Researcher: The surface this binder covers on archaeal multiprotein bridging factor aMBF1 is mostly loops and short helices, with hydrophobic side chains scattered among charged ones. The binder is a 90-residue helical miniprotein.

The target sequence is MQCEICGVDADTTVKVRVEGSEMQVCPNCKGLGEEVQKRQPEKKEKKGKISVKRESGPKRKSVYEEMDQIVPEYGALIRSAREERGLTQEELADKVNEKSSVISKLENEKKLPEDKVVRKLESFLDIKLRE

The starting binder is GRRLMRALRILFIIYYRRFRRLGRRLKRGEISKREFHRDFKKLMVRFLILFVMILRNHGYEVSEEFEIAFVRRLRRFYRRLYNEAMEDDQ

Predicted complex (target, then binder):
Amino acid sequence: MQCEICGVDADTTVKVRVEGSEMQVCPNCKGLGEEVQKRQPEKKEKKGKISVKRESGPKRKSVYEEMDQIVPEYGALIRSAREERGLTQEELADKVNEKSSVISKLENEKKLPEDKVVRKLESFLDIKLRE
Amino acid sequence: GRRLMRALRILFIIYYRRFRRLGRRLKRGEISKREFHRDFKKLMVRFLILFVMILRNHGYEVSEEFEIAFVRRLRRFYRRLYNEAMEDDQ
């Protein structure tokens, strides 16, 4: 059976409604629509959920590292590290070549930092802001 | 061809709406900042995986550089959504 969205040959398909049309899709595309009919246990492949390609080999940590997320408490971490060094927000901004208003907004979590800013802060303050 | 473009259109429409909904829910206070960060990452990972899978199933090669560029664009979108949600609208 061929998935009507991605074109993969699948042993198991489910009927989903997408954009007002019913179509038979593979388990990977099932979440793109509302399942019309639910039944038997779909035997999960050993590959688990999204065993991506077979481009195996210890592939690309760099793609997964690009997906690292800012830690939820980044504002507090920046403020704490700054205060431990005895710096004002303006002094920290000068050290990392940013505006002090940017530092203020980051510490108050009113803004997410650009990647460049994250790297400068991590380097200067010796902290980790992504996980 | 036509099947590829249909698949990509469906994927992008659905995921764009899901990302925008997260932004609106954050702005309205319906989810926390922590929930926003977590849920955005979940959507981003699944979006990339499905996007790459669709391309490969239609005969396209997907390089690491392409995946990195795509993730970087999603991260710019992520920052925009968060910043817009945290701005006070007058």

How do they fit together?

Modeller: Binder helix 1 lies against the target's N-terminal region, around Val18 and Leu32. Helices 2 and 3 cover the target from Val63 to Glu73 and from Glu109 to Asp115. Every structure and binding effect here comes from evaluating computer-modelled interfaces, with nothing measured. Each variant is compared with the parent, the best design up to that point.

Researcher: If we swap in H37F and I49E, both in helix 2, does the binder hold the target any differently?

Modeller: Not really; the predicted hold is the same. Binder His37 rests against target Ile70 and Leu112, and phenylalanine keeps both while reaching Val71 and Pro72. At binder position 49, glutamate trades target Ile50 and Val52 for Arg54. The two effects can't be separated, and neither mutation is kept.

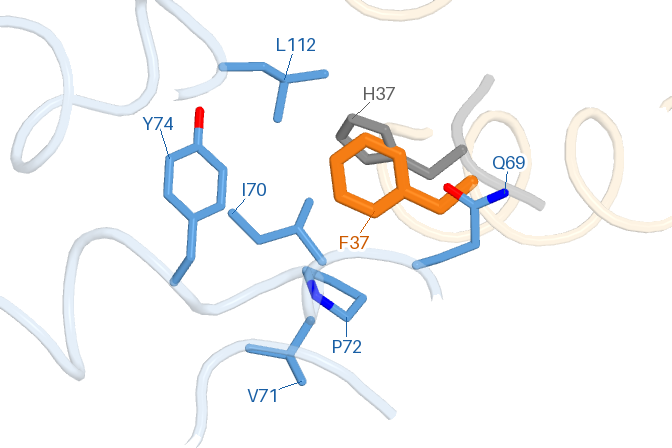
H37F near target Ile70, Pro72 and Leu112, with the old side chain gray, the new one orange and target residues blue. Only one of the repeated predictions is pictured each time, with dashes for its possible hydrogen bonds; only those that persist from model to model count as bonds in the text.

Researcher: Should I prioritize Y78N, in helix 3, when choosing which binders to make?

Modeller: No particular reason; predicted binding is unchanged. Binder Tyr78 leans on target Leu112, whereas the smaller asparagine hydrogen-bonds to target Gln69. The polar contact may simply offset the lost packing.

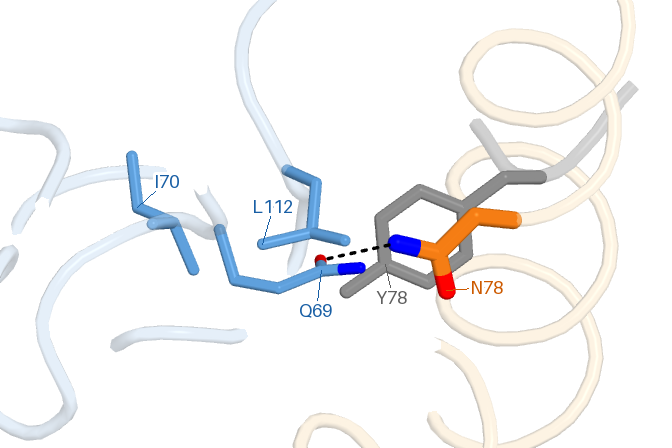
Y78N with target Gln69, Ile70 and Leu112.

Researcher: What does R79K, next door, do to complex formation?

Modeller: Complex formation is predicted to be disfavoured. Binder Arg79 lies along target Leu112 and Glu114 and forms a salt bridge with Asp115. Lysine keeps the bridge and Leu112 but misses Glu114, which suggests that arginine's longer reach and broad guanidinium group matter as well as its charge.

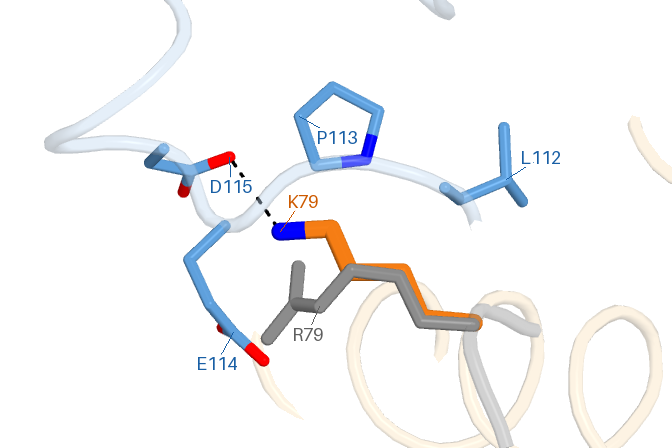
R79K beside target Leu112, Glu114 and Asp115.

Researcher: Does K33L, in helix 2, alter the binder's grip?

Modeller: Yes, it loses hold in the prediction. Binder Lys33 pairs with target Glu109, while leucine only grazes Pro72 and Tyr74. Binder His37 gains a hydrogen bond to the target's Ile70 backbone but leaves Leu112, and binder Lys41 leaves target Gln69. Losing the salt bridge probably unsettles this stretch.

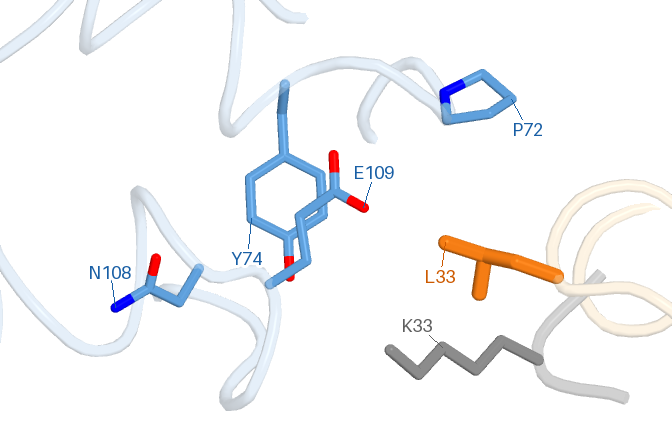
K33L with target Pro72, Tyr74 and Glu109.

Researcher: Is I68N, in helix 3, one to prioritize?

Modeller: Not especially; binding is computed to stay level. Binder Ile68 sits against target Val63 and Glu66, and asparagine makes no lasting contact. New interactions elsewhere, including a salt bridge from binder Glu67 to target Arg60, may compensate.

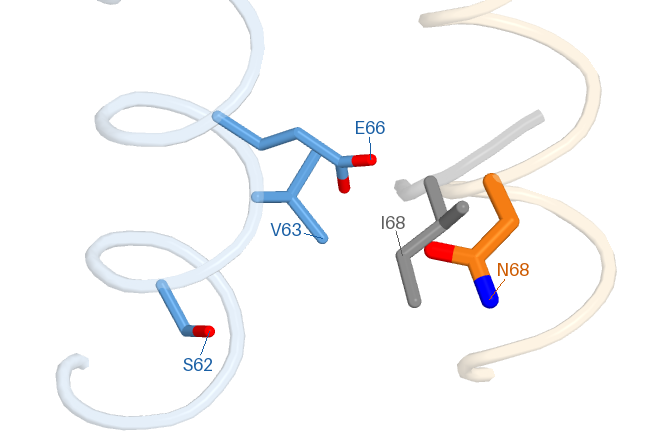
I68N near target Ser62, Val63 and Glu66.

Researcher: Predict the outcome of K33H with R56Q, both in helix 2.

Modeller: The complex is expected to form less readily. Two salt bridges go: binder Lys33 to target Glu109, and binder Arg56 to target Glu55. Histidine settles against target Pro72 and Tyr74, and glutamine finds no regular partner. The blame can't be divided, but the result agrees with K33L in suggesting that position 33 needs its positive charge.

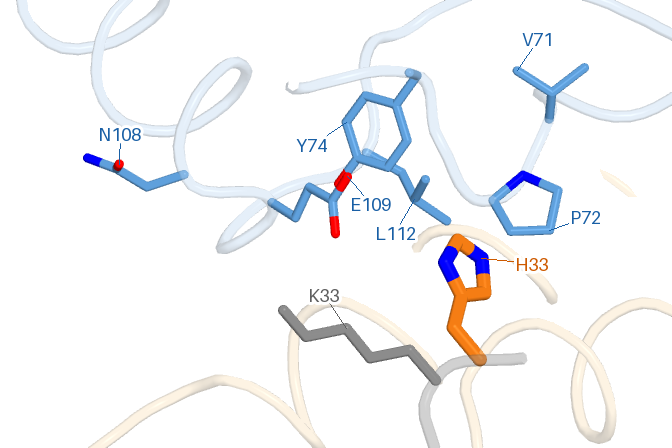
K33H with target Pro72, Tyr74 and Glu109.

Researcher: If we put I14F into helix 1, does the hold change?

Modeller: Not really; it is modelled as the same. Binder Ile14 touches target Leu32, and the larger ring adds Gly31. Binder Arg9 also gains a salt bridge to target Glu19, so the contacts alone don't explain the flat result.

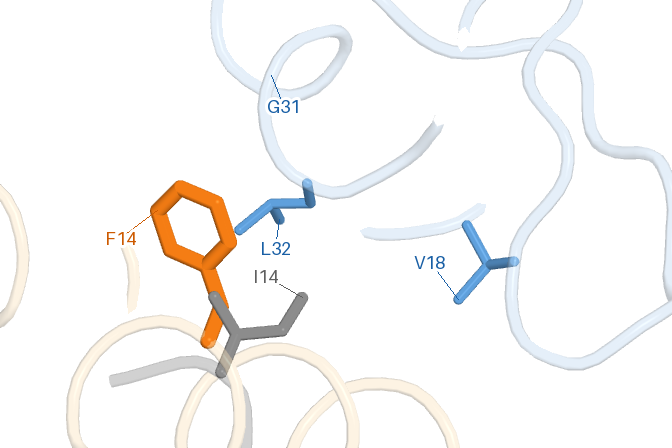
I14F beside target Val18, Gly31 and Leu32.

Researcher: Should L48N, in helix 2, move up my list?

Modeller: There's no reason to move it; expected binding is unchanged. Binder Leu48 meets target Met67, and so does the similarly sized asparagine. This spot apparently tolerates a polar group.

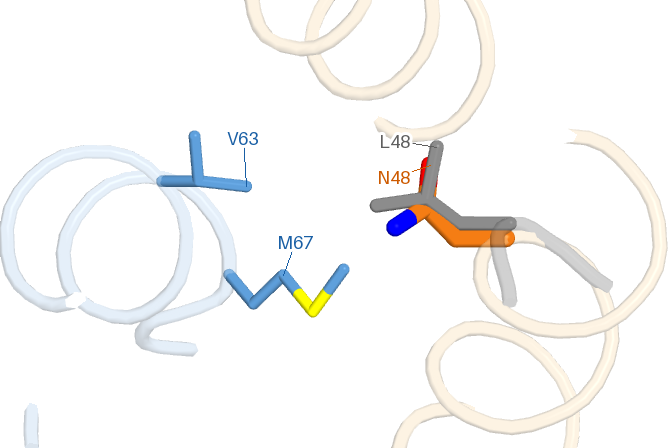
L48N with target Val63 and Met67.

Researcher: How does H37M affect complex formation?

Modeller: Complex formation is predicted to be favoured. Where binder His37 rests against target Ile70 and Leu112, Met37 contacts Pro72 and makes a backbone hydrogen bond with Gln69. A flexible, unbranched side chain may fit these loops better than either ring, though phenylalanine appeared only alongside I49E. This variant becomes the parent.

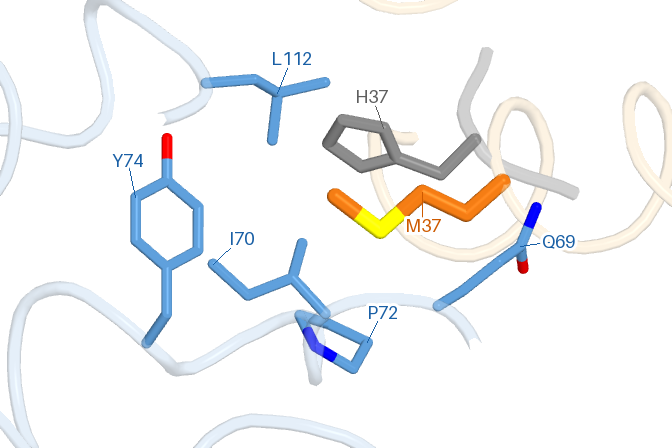
H37M among target Gln69, Ile70, Pro72 and Leu112.

Researcher: With L50I in helix 2, does the binder hold on any differently?

Modeller: No, the predicted hold is much as before. In this parent, binder Leu50 touches target Leu32. Isoleucine, which branches closer to the backbone, loses that contact, as does binder Leu11. Those contacts seem to contribute little here.

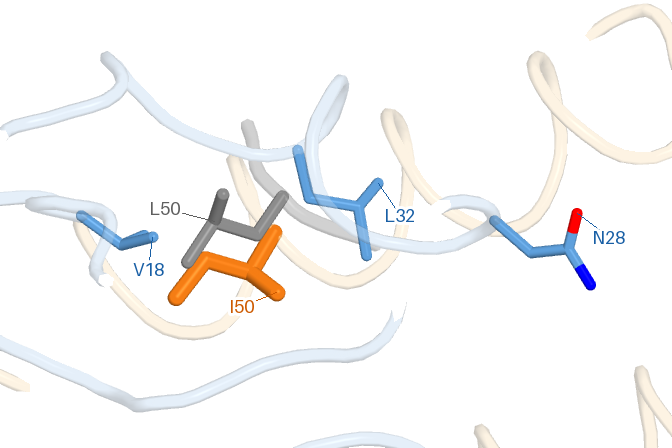
L50I with target Val18, Asn28 and Leu32.

Researcher: Would you prioritize R56K?

Modeller: Not particularly; computed binding doesn't move. Binder Arg56 now only brushes target Glu55, and lysine has no consistent partner, so there is probably little to lose.

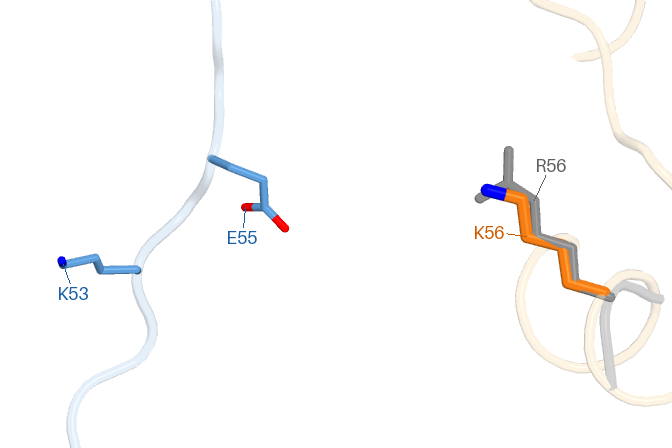
R56K near target Lys53 and Glu55.

Researcher: What is the outlook for the complex with Y82P, in helix 3?

Modeller: Its formation is predicted to be strongly disfavoured. Binder Tyr82 lies across target Lys111 and Leu112 and hydrogen-bonds to the backbone of Glu109. The variant can't be placed reliably on the target, so its contacts are unknown. Proline removes both ring and hydroxyl, and it may also distort the helix.

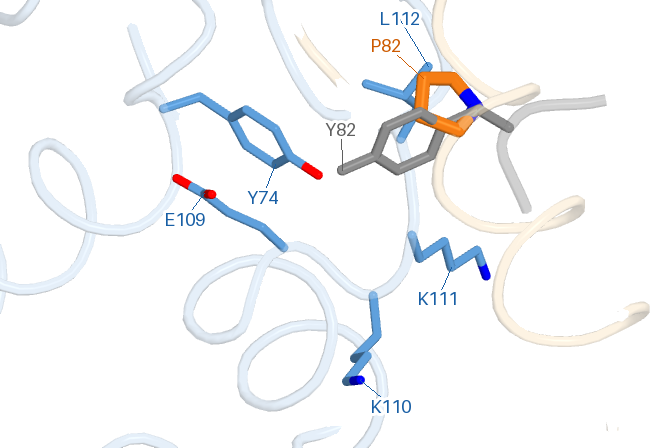
Y82P laid onto the parent's pose, with target Glu109, Lys111 and Leu112.

Researcher: Does swapping in R3A, at the start of helix 1, change the grip?

Modeller: Not really; the prediction is the same as before. Binder Arg3 only skims target Gln2, Cys3 and Gly7, and alanine falls short of them. The position looks peripheral.

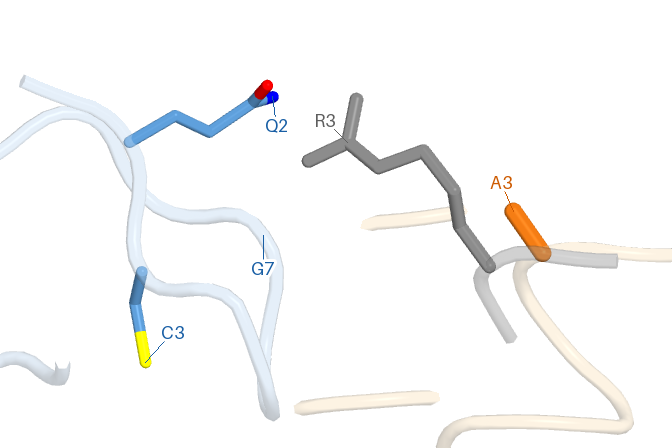
R3A near target Gln2, Cys3 and Gly7.

Researcher: Should I prioritize R79K combined with Y82R?

Modeller: No, deprioritize it; predicted binding falls sharply. The parent's Arg79 and Tyr82 together cover target Glu109, Lys111, Leu112, Glu114 and Asp115, and the variant has no dependable binding arrangement. R79K alone carries a smaller penalty in the earlier parent, so replacing the tyrosine probably adds to the damage, perhaps by bringing positive charge close to target Lys111.

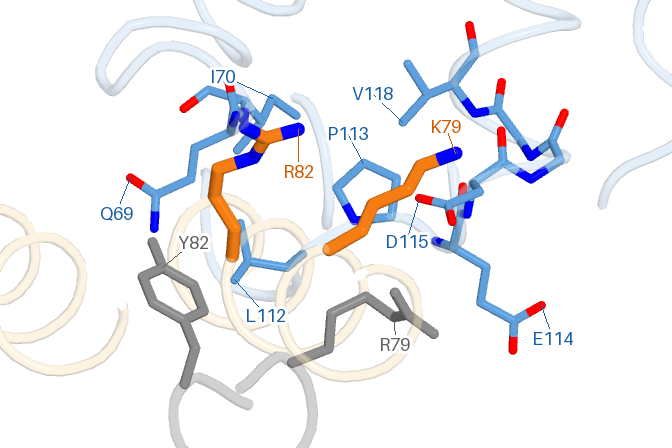
Y82R and R79K laid onto the parent's pose, with target Leu112, Glu114 and Asp115.

Researcher: Predict the effect of R3S on complex formation.

Modeller: It is predicted to leave complex formation unaffected. Serine, like alanine, gives up binder Arg3's faint contacts with the target's N-terminus, again suggesting that they matter little.

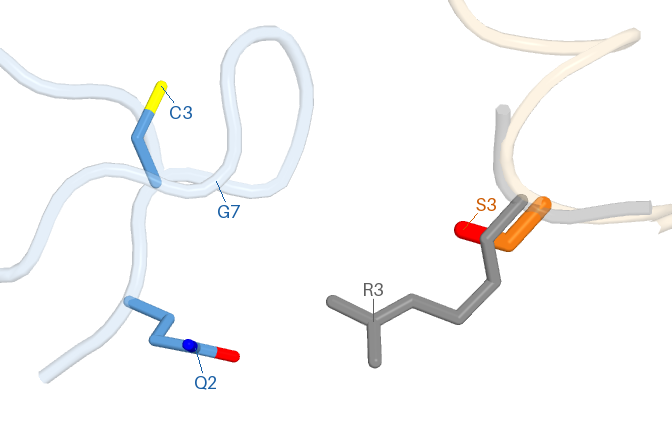
R3S near target Gln2, Cys3 and Gly7.

Researcher: If we swap in Y78I, is the hold any different?

Modeller: Yes, it is predicted to hold on better. Binder Tyr78 leans on target Leu112, while isoleucine only lightly meets Leu112 and Gln69. Around it, binder Met37 moves from target Gln69 and Pro72 to Leu112, and binder Lys41 gains contact with target Met67 and a salt bridge to Asp68. Removing the ring may let helix 2 settle, but size can't be the whole story, since asparagine brings no gain in the starting design. The parent now carries H37M and Y78I.

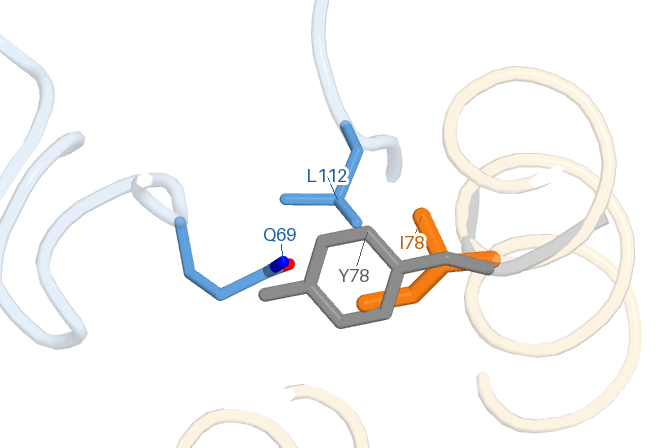
Y78I with target Gln69 and Leu112.

Researcher: Does R34F with Y82V deserve priority?

Modeller: No, put it aside; modelled binding drops steeply. In helix 2, phenylalanine keeps binder Arg34's contact with target Pro72 but loses its salt bridge to Glu73. Valine keeps only target Leu112, giving up binder Tyr82's contact with Lys111 and its hydrogen bonds to Tyr74 and the Glu109 backbone. Either mutation could contribute, though all the variants lacking Tyr82 suffer heavily.

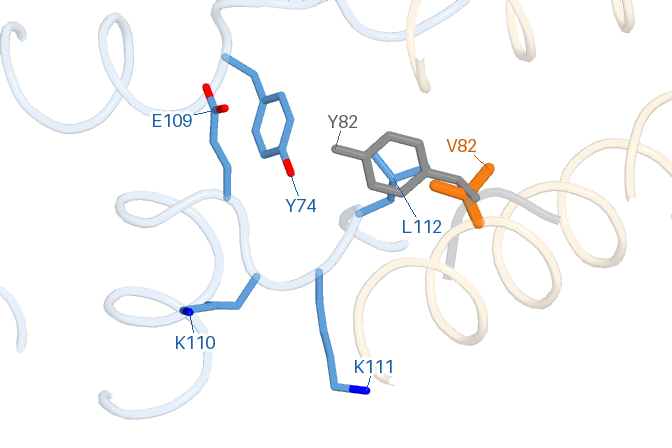
Y82V with target Tyr74, Glu109, Lys111 and Leu112.

Researcher: What do E67Q and I78Q, both in helix 3, mean for complex formation?

Modeller: The prediction favours it. Binder Gln67 still touches target Val63 but lacks glutamate's salt bridge to Arg60. Binder Gln78 turns isoleucine's light contacts into a hydrogen bond with target Gln69 and packing against Leu112, combining what asparagine and tyrosine each offer. That is a plausible source of the gain, but neither mutation is isolated, and the binder also repositions, shedding some helix 1 contacts. Both mutations join the parent.

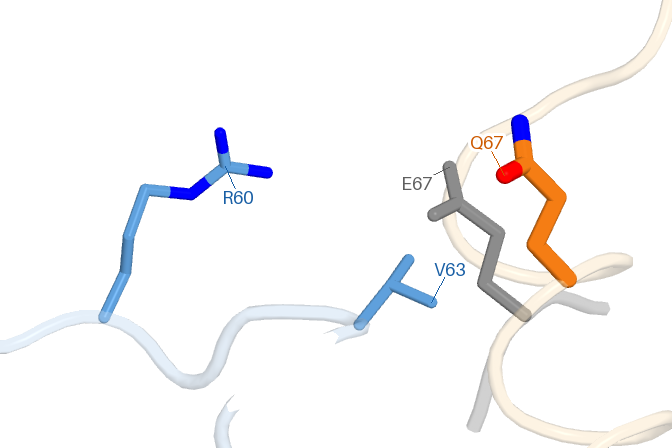
E67Q beside target Arg60 and Val63.

Researcher: With R46M and I49V in helix 2, does the binder hold on differently?

Modeller: Not really; the expected hold is unchanged. Neither arginine nor methionine at binder position 46 engages the target consistently, and the shorter valine loses binder Ile49's contact with target Glu19. The binder moves again and picks up hydrophobic contacts in the target's N-terminal region, with no net benefit. The parent stays.

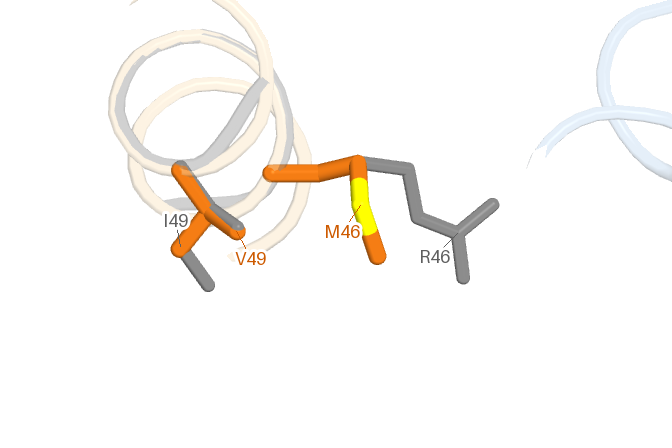
R46M and I49V, with the old binder laid onto the new pose and no target residue close enough to draw.

Researcher: Which design comes out best overall?

Modeller: The one carrying H37M, E67Q and Y78Q relative to the start. It is predicted to bind far better than the starting design, and its interface is modelled with confidence.

Its sequence is GRRLMRALRILFIIYYRRFRRLGRRLKRGEISKREFMRDFKKLMVRFLILFVMILRNHGYEVSEEFQIAFVRRLRRFQRRLYNEAMEDDQ

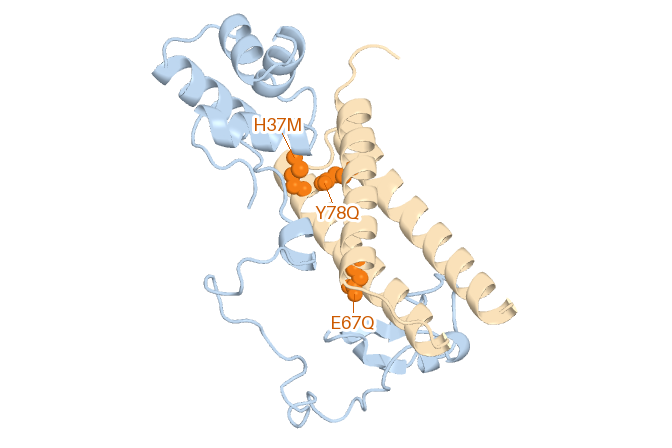
The final complex, with the target pale blue, the binder pale orange and side chains that differ from the start as orange spheres.

Researcher: So what does this target want from a binder?

Modeller: The predictions favour a close fit to the target's Glu109 to Asp115 stretch and the loop around Gln69. On the binder, that means tyrosine at 82, offering a ring for target Lys111 and Leu112 and hydrogen bonds to Tyr74 and the Glu109 backbone. It also means arginine at 79 for target Glu114 and Asp115, and lysine at 33 for Glu109. Between target Gln69 and Leu112, they favour medium-sized, nonaromatic side chains: methionine at binder position 37, and isoleucine or glutamine at 78, the latter seen only together with Gln67.

The final model also has binder Arg34 paired with target Glu73, and binder Arg72 and Arg75 with target Glu66, though no variant isolates their value. Binder positions 3, 14, 48, 50, 56 and 68 tolerate the single mutations tried. What the predictions argue against is replacing binder Tyr82, shortening Arg79 to lysine, or removing the positive charge at 33.